Nanobody mutations at a helical face of HPr

A binder to this face of HPr, the phosphocarrier protein from Bacillota, has to deal with mixed chemistry. Small alanines and larger nonpolar side chains lie among an arginine, a tyrosine, a glutamine and a glutamate. The problem is to cover the nonpolar surface while leaving each polar group either a partner or access to water.

Target sequence: MTQRTVTIKTSLDARQAAYFVQTASKFNSEIQVSVEDKKINAKSIMGTIALNMKEGQTATIFADGADEALAVEELAAVLC

Starting nanobody sequence: QVQLAETGGGLVQPGGARTLSCAASESISSMLFIGWYRQAPGKPRELVAEILIGDFILYGDSLKGRFTISRDNAANTVNLQMNNLAPEDTALYYCNAEVAYGRRLYSYWGQGTQVTVSS

Predicted starting complex, target first:
């Protein structure tokens, strides 16, 4: 399991959340994202939208699987 | 390159219904979103409805309840059912989709289909 914490550079609207979810879905790892007290499945569009990621918030990405390191790196790049 | 072809436009009486269809040259299920925009003369283009990846649906603020978007996987089309049409719905209706290649997002537009609601 690998995790990475980033500062969100651009608030995610529904379309940007769709891009985040599509990116997450390319990986075999189980992936979760946490903002404040909420933790959701990064491959879920509804969960990602509900997370309501906004510029300046801190997000933590958790990945567990064979491609966990690349998954965390790529998703961090989407957020910051 | 994604190609989008709209059909179903035409003249409609007030209170009438009409279904628009958008056929895509690539699988709709692989797109970030696909949906409909419209532009009335002298107004900016506005969102009507779209389906995002994961089948999440968004409707334009003023259109909720009268318009329904759906996907037909067998035909590879996205359909817009419009009910209780009014002259204010007169517009050119565009199919729009977005696809990601690597980190770049590409937006594709159809040529549009005209819906005219006679008053």
């Amino acid at each position: 399991m690998t995790q990475r914490t980033v500062t969100i550079k651009t608030s995610l609207d529904a379309r940007q959340a769709a891009y985040f979810v599509q990116t997450a879905s390319k990986f075999n790892s189980e992936i979760q994202v946490s903002v404040e007290d909420k933790k959701i499945n990064a491959k879920s569009i509804m969960g990602t939208i509900a997370l309501n990621m906004k510029e300046g918030q801190t997000a933590t990405i958790f990945a567990d699987g064979a491609d966990e390191a690349l998954a965390v790196e790529e998703l961090a790049a989407v957020l910051c | 390159q994604v190609q989008l072809a709209e059909t179903g436009g035409g003249l409609v009486q007030p209170g009438g219904a009409r279904t628009l269809s958008c056929a895509a040259s690539e699988s709709i299920s692989s797109m970030l979103f696909i949906g409909w925009y419209r532009q009335a003369p002298g107004k900016p283009r506005e969102l009507v409805a779209e389906i995002l990846i994961g089948d999440f649906i968004l409707y334009g603020d003023s259109l909720k309840g009268r318009f329904t978007i759906s996907r037909d996987n067998a035909a590879n089309t996205v359909n817009l059912q419009m009910n209780n049409l009014a002259p204010e719905d007169t517009a050119l209706y565009y199919c729009n989709a977005e696809v990601a290649y690597g980190r770049r997002l590409y937006s594709y537009w159809g040529q549009g289909t005209q819906v005219t609601v006679s008053s």

Every structure here was predicted, and every binding outcome was inferred from those predictions without any measurement.

In the starting model, the binder's CDR2 lay against target A14, A18, Q22 and the nonpolar patch of I45, M46 and I49. CDR1 and CDR3 met at target Y19, while binder F33, Y37 and E50 surrounded target R15. Each trial began from the best design so far, and its mutations were kept only if the prediction improved.

Trial 1 made L32S/L58F in the binder. L32, in CDR1, had rested on target Y19 and Q22, while L58, in CDR2, only grazed target A14. Predicted binding was weaker than for the starting design, and the variant could not be placed reliably. Serine probably gave up useful nonpolar contact, although the larger ring at 58 may have contributed.

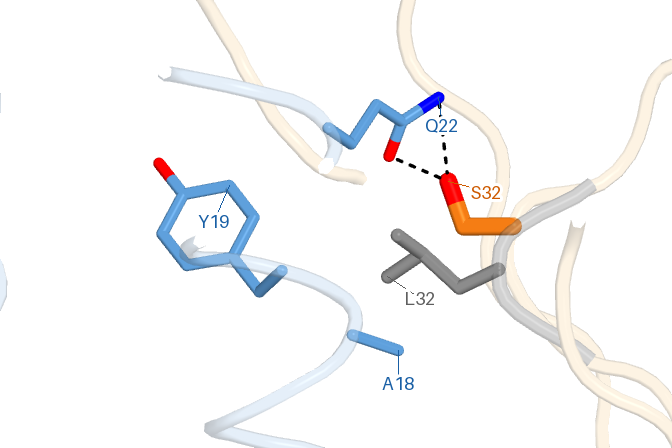
L32S beside target A18, Y19 and Q22, with the old side chain in gray, the new one in orange and target residues in blue. In every panel, a dashed line is a polar contact in that particular model; some don't hold up in repeat predictions, and the text doesn't count them.

Trial 2 was R103T, at a CDR3 arginine that formed a salt bridge with target E74. The calculation disfavored it and gave no dependable complex. Threonine is short and uncharged, so loss of the ion pair was a plausible cause.

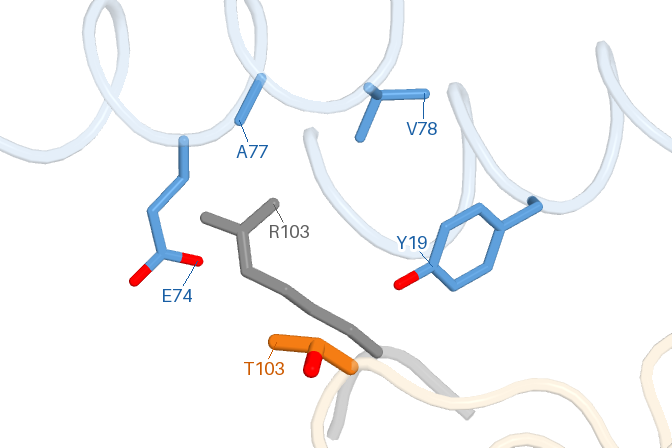
R103T with target Y19, E74, A77 and V78.

Trial 3 introduced I53L/R103I, replacing the CDR2 isoleucine that lay against target A18 and Q22 and the arginine paired with target E74. Binding was predicted to be weaker, and the new contacts were uncertain. The missing arginine could have been enough to explain this, so the effect of leucine at 53 remained unknown.

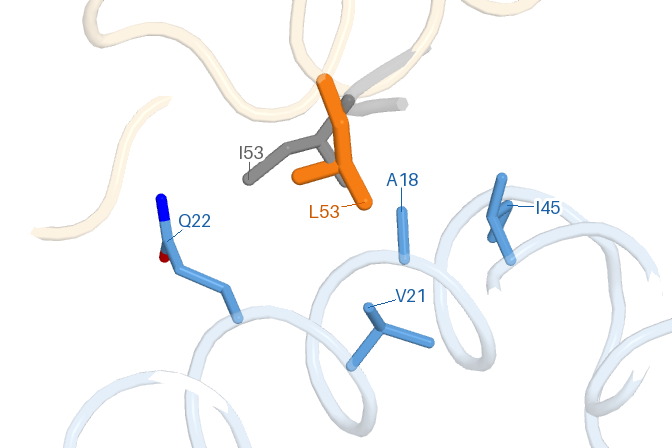
I53L among target A18, V21, Q22 and I45.

Trial 4 tested F33L/L52N. Binder F33, in CDR1, had leaned on target R15, and L52, in CDR2, on target A14. The pair was disfavored by the calculation, with no clear binding mode. Removing a ring from beside the arginine or putting a polar amide against the alanine's methyl group could each have been costly.

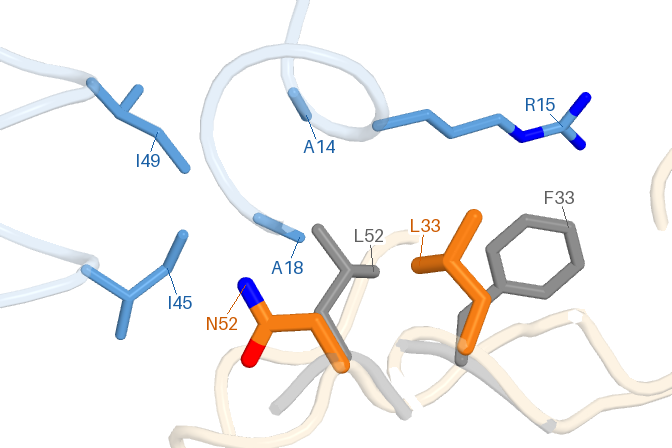
F33L/L52N laid onto the earlier design's pose, with target A14, R15, A18, I45 and I49.

Trial 5 enlarged two CDR2 residues with L52F/G54S. The leucine had contacted target A14, and the glycine just reached target I45. Predicted binding weakened, and the model did not settle on a position for the binder. Crowding or altered loop geometry was possible, but the two mutations could not be separated.

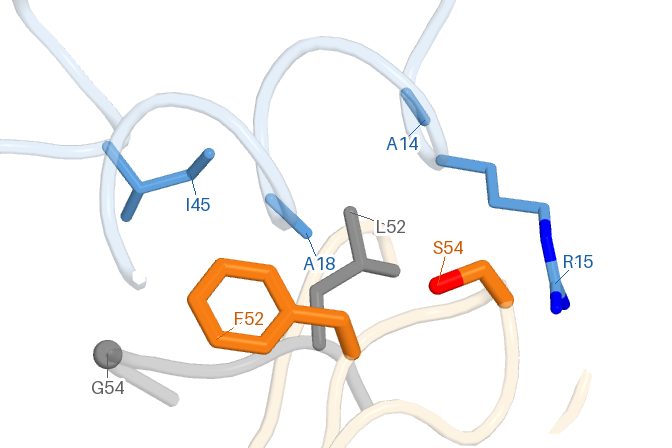
L52F/G54S near target A14, R15, A18 and I45.

Trial 6 made F56Y/L58I, also in CDR2. F56 had covered target I45, M46 and I49, while L58 brushed target A14. The calculation favored this variant, and it became the best design so far. Y56 covered the same patch, I58 remained peripheral, and the backbone hydrogen bond from binder G102 to target Y19 was lost. Tyrosine preserves a broad ring suited to nonpolar packing, but the contacts did not explain the gain.

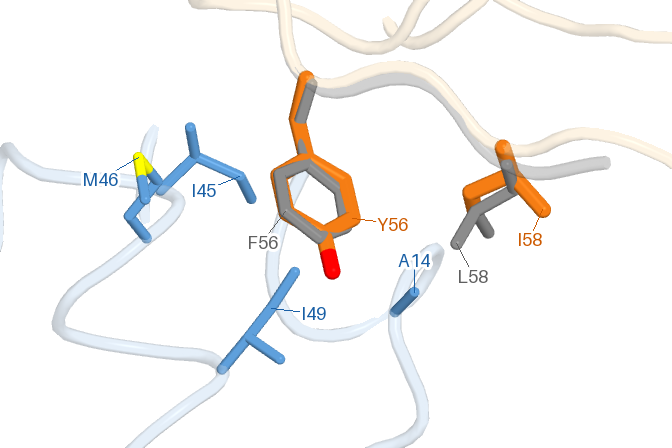
F56Y/L58I with target A14, I45, M46 and I49.

Trial 7 applied I53R/Y56F to that design. I53 had sat against target A18 and Q22, and Y56 against target I45, M46 and I49. Predicted binding was far weaker, with no trustworthy arrangement of the complex. Phenylalanine had already occupied that patch in the starting model, so a long, charged arginine beside target A18 was the likelier problem, though reverting Y56 may have added to it.

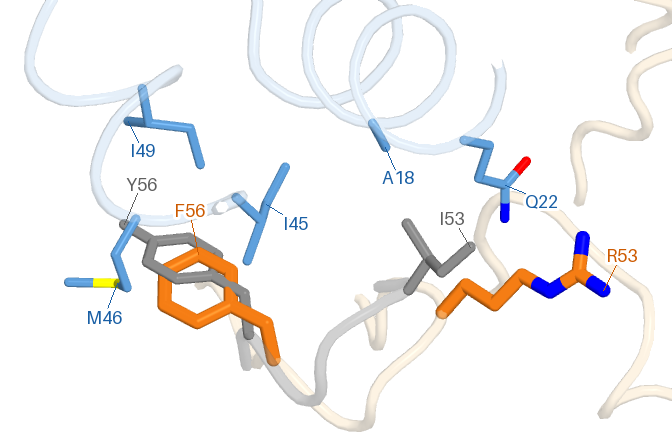
I53R/Y56F with target A18, Q22, I45, M46 and I49.

Trial 8 was S30Q/R103W. S30, in CDR1, had a backbone hydrogen bond to target Q22, and R103 by now only skimmed target Y19 and A77. The calculation strongly disfavored the pair and left the interface unresolved. A backbone bond needs no particular side chain, but added bulk at either position may have shifted its loop.

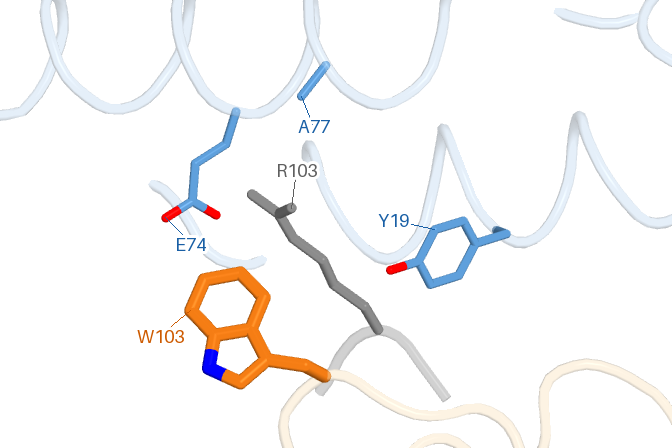
R103W beside target Y19, E74 and A77.

Trial 9 changed two aromatic residues with F33Y/Y56S. F33 had contacted target R15, and Y56 target I45, M46 and I49. Much weaker binding was predicted, and no reliable pose emerged. Serine cannot cover a nonpolar patch as a ring does, which seemed the likelier cause, although F33Y was never tested alone.

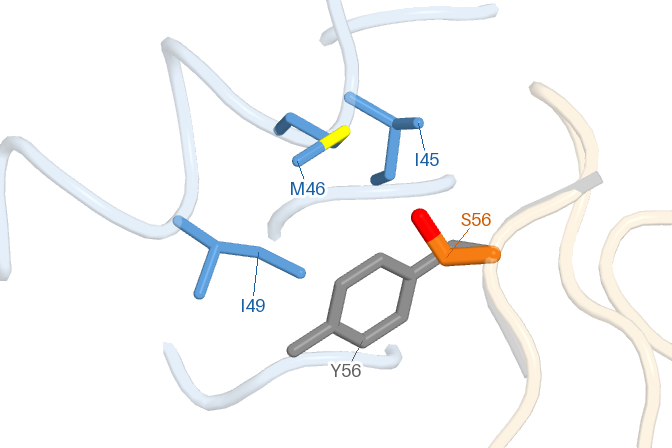
Y56S laid onto the earlier design's pose, with target I45, M46 and I49.

Trial 10 tested F33N/L52F, where F33 had lain against target R15 and L52 against target A14 and A18. Predicted binding was essentially unchanged, so neither mutation was kept. N33 hardly reached R15, but F52 contacted it along with both alanines. Binder E98 gained a salt bridge to R15, and binder L32 and I53 picked up target A18 and V21, respectively. These additions may have offset the loss of the ring at 33.

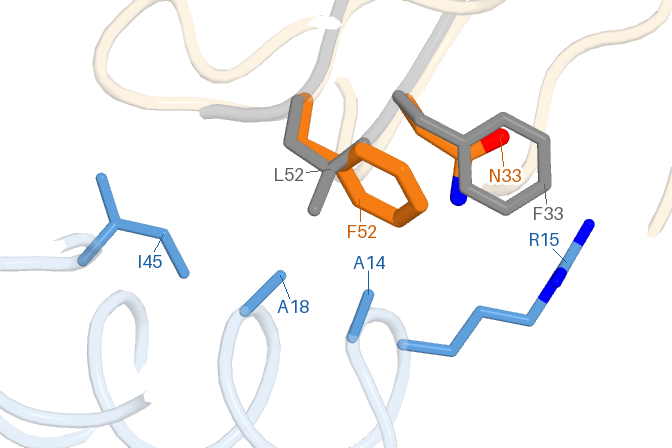
F33N/L52F around target A14, R15, A18 and I45.

Trial 11 introduced G54K/Y56R at the glycine that grazed target I45 and the tyrosine covering target I45, M46 and I49. It was heavily disfavored by the calculation, and its contacts could not be assigned. Two positive charges probably suited this nonpolar patch poorly, particularly with target K43 nearby.

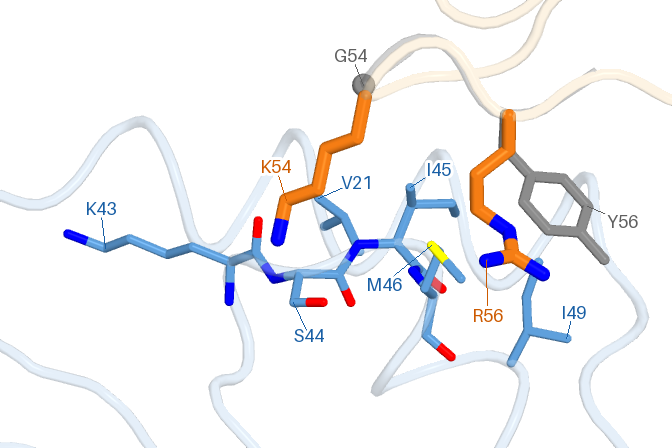
G54K/Y56R laid onto the earlier design's pose, with target V21, K43, S44, I45, M46 and I49.

Trial 12 made the single mutation A100L, at a CDR3 alanine resting on target Y19. Predicted binding was weaker. Yet L100 touched both Y19 and Q22 of the target, and binder L32 gained contact with target A18. The contacts did not account for the loss, though the larger side chain may have fitted only with some strain.

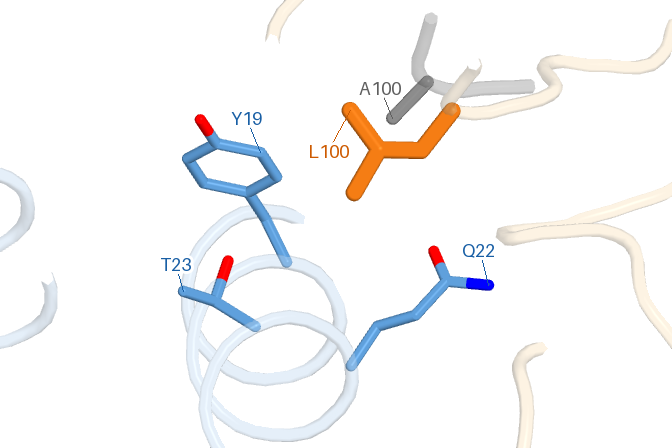
A100L beside target Y19, Q22 and T23.

Trial 13 was L32I/F33N in CDR1, where L32 had contacted target Y19 and Q22, and F33 target R15. The calculation showed no clear preference, and the best design so far stayed. I32 spread across target R15, A18, Y19 and Q22. Binder N33, Y37 and E98 all pressed against R15, with E98 again forming a salt bridge. That bridge appeared in both F33N variants, suggesting that the smaller residue gave the glutamate room to compensate.

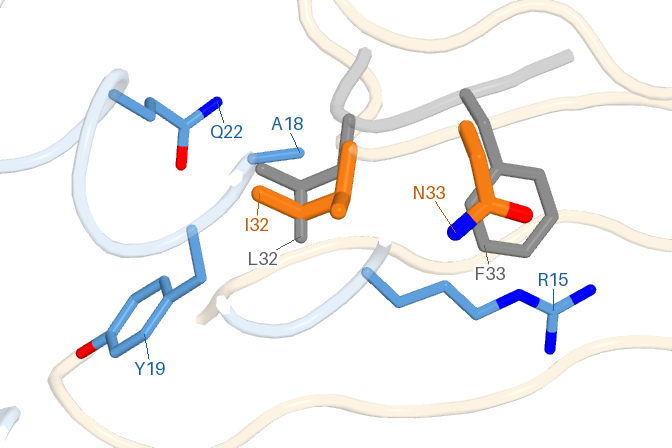
L32I/F33N with target R15, A18, Y19 and Q22.

Trial 14 tested F33K/L105V. F33 had flanked target R15, and L105, in CDR3, had leaned on target Y19. Predicted binding fell sharply, and the binder had no well-defined placement. Lysine could have repelled the arginine, while the shorter valine may have lost contact with the tyrosine.

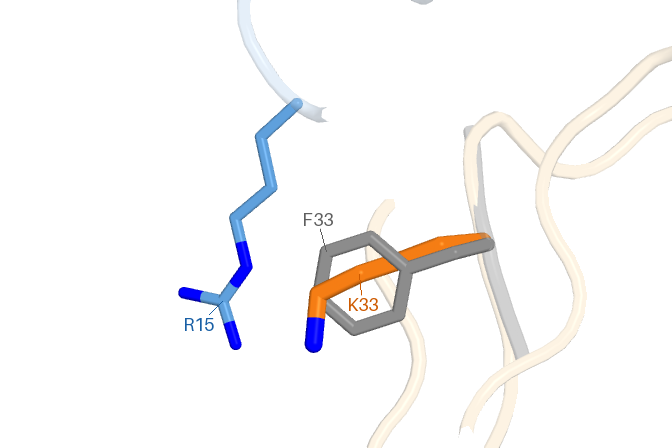
F33K next to target R15.

Trial 15 made F33W/G102M, changing the ring against target R15 and a CDR3 glycine in marginal contact with target Y19. Predicted binding was stronger, and both mutations joined F56Y/L58I in the best design so far. W33 lay against R15, whereas M102 made no consistent target contact. A larger ring offers more surface for packing and cation–π attraction, so tryptophan was the more plausible contributor, but an effect of methionine on the loop could not be excluded.

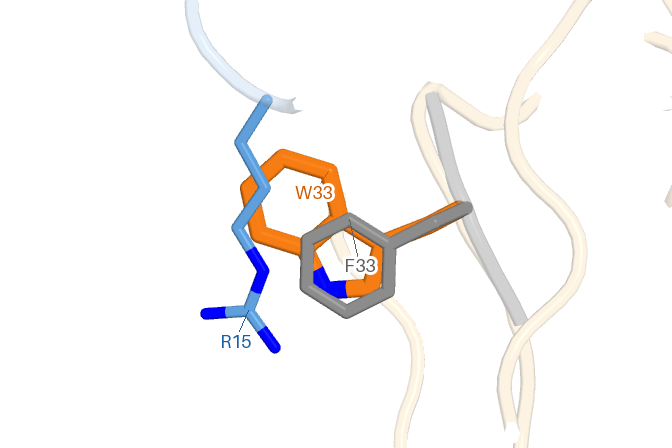
F33W next to target R15.

Trial 16 introduced L32F/W33N at the leucine on target Y19 and Q22 and the tryptophan on target R15. The calculation strongly disfavored it and produced no credible complex. Asparagine had twice been tolerated at 33, but with other partner mutations and in place of phenylalanine. Losing the larger ring, crowding position 32, or both may have made the difference.

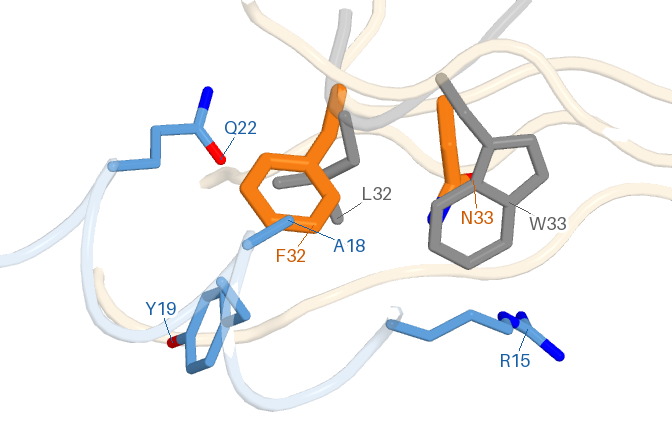
L32F/W33N with target R15, A18, Y19 and Q22.

Trial 17 was S30H/A100L. S30 had held its backbone hydrogen bond to target Q22, and A100 had touched target Y19. Binding was predicted to be far weaker, with the geometry left uncertain. A100L had already been disfavored alone on an earlier design, and the bulkier histidine may have compounded that.

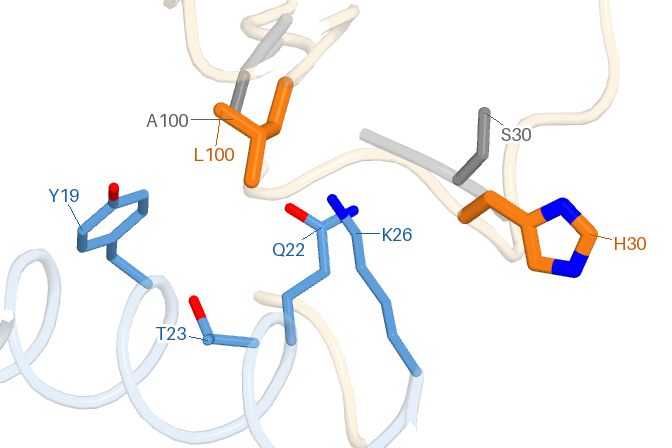
S30H/A100L near target Y19, Q22, T23 and K26.

Trial 18 tested G54Q alone, at the CDR2 glycine that only brushed target I45. Predicted binding was far stronger, and the mutation was kept. Q54 hydrogen-bonded to the backbone of target K43 and I45 and also lay against I45. Binder L52 exchanged target A18 for I45, and binder I53 gained target V21 and I45. Glutamine probably suited the site because its methylene groups can rest on nonpolar surface while its amide both donates and accepts hydrogen bonds. The serine and lysine tried earlier lack that combination, although each came with another mutation.

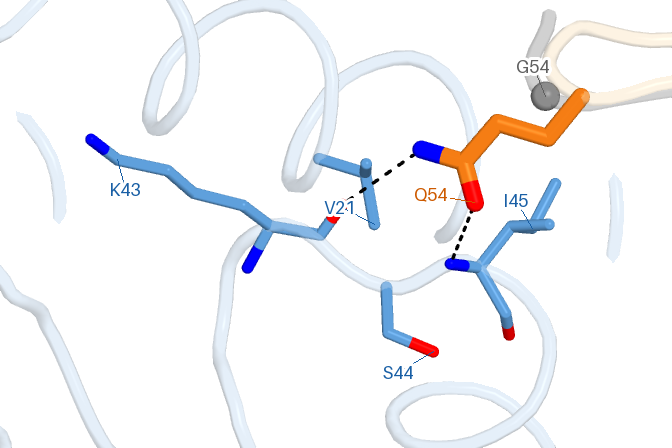
G54Q with target V21, K43, S44 and I45.

Trial 19 made E50W/I53N in CDR2. E50 had formed a salt bridge with target R15, and I53 had nestled against target A18, V21 and I45. The variant was strongly disfavored by the calculation, and no dependable interface remained. It removed a charge partner and put a polar group in a nonpolar cluster, either of which could explain the result.

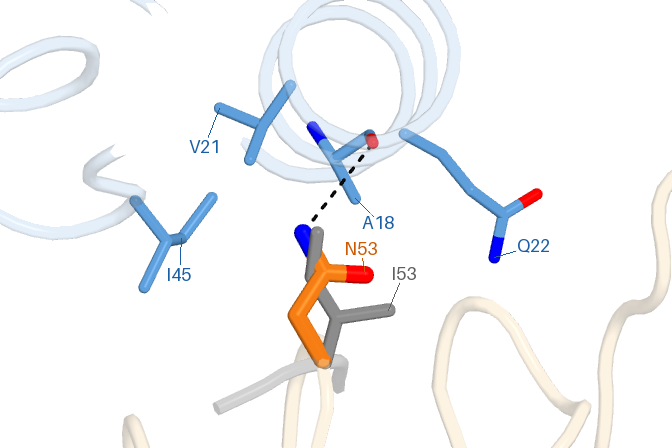
I53N among target A18, V21, Q22 and I45.

The best design overall came from trial 18 and carried F33W/G54Q/F56Y/L58I/G102M. Its predicted binding was far stronger than that of the starting nanobody. Its interface was modelled with confidence and again included the salt bridge from binder R103 to target E74.

Final nanobody sequence: QVQLAETGGGLVQPGGARTLSCAASESISSMLWIGWYRQAPGKPRELVAEILIQDYIIYGDSLKGRFTISRDNAANTVNLQMNNLAPEDTALYYCNAEVAYMRRLYSYWGQGTQVTVSS

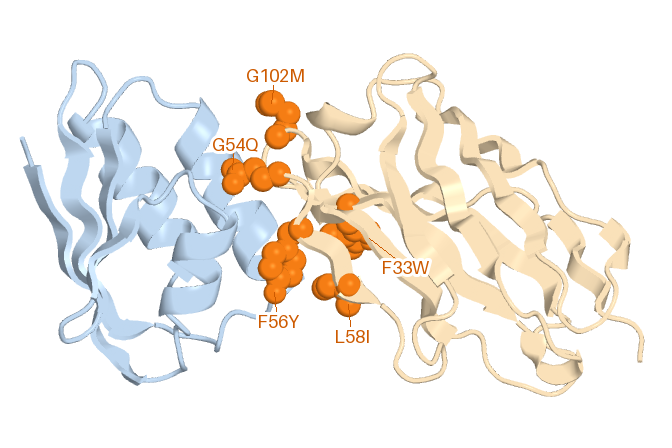
The whole final complex, with HPr in pale blue, the nanobody in pale orange and the side chains of F33W/G54Q/F56Y/L58I/G102M as orange spheres.

Against this target, the predictions favored nonpolar cover edged by well-matched polar groups. The clearest gain came from glutamine at binder position 54, reaching the backbone of target K43 and I45. Around it, the favored design had an aromatic ring at 56 over target I45, M46 and I49, and nonpolar side chains at 52 and 53 over target A14, A18, V21 and I45. Target R15 was best served by a glutamate at 50, a hydrogen bond from framework Y37 and a tryptophan at 33, although asparagine was tolerated at 33 when other contacts filled in. Target Y19 was enclosed by a medium aliphatic residue at 32, alanine at 100 and leucine at 105. Nearby, binder S30 bonded to target Q22, and arginine at 103 paired with target E74. Binder I58 and M102 were carried along without separate evidence of benefit.

The predictions argued against enlarging binder A100 to leucine or replacing R103 with threonine. Paired mutations suggested, less directly, avoiding charged or small polar residues at 53 and 56, a positive charge at 33, loss of the acid at 50, serine or phenylalanine at 32, and extra bulk at 30. Added contact alone did not reliably strengthen predicted binding, and the largest gain came where one side chain matched both the nonpolar surface and the backbone groups beside it.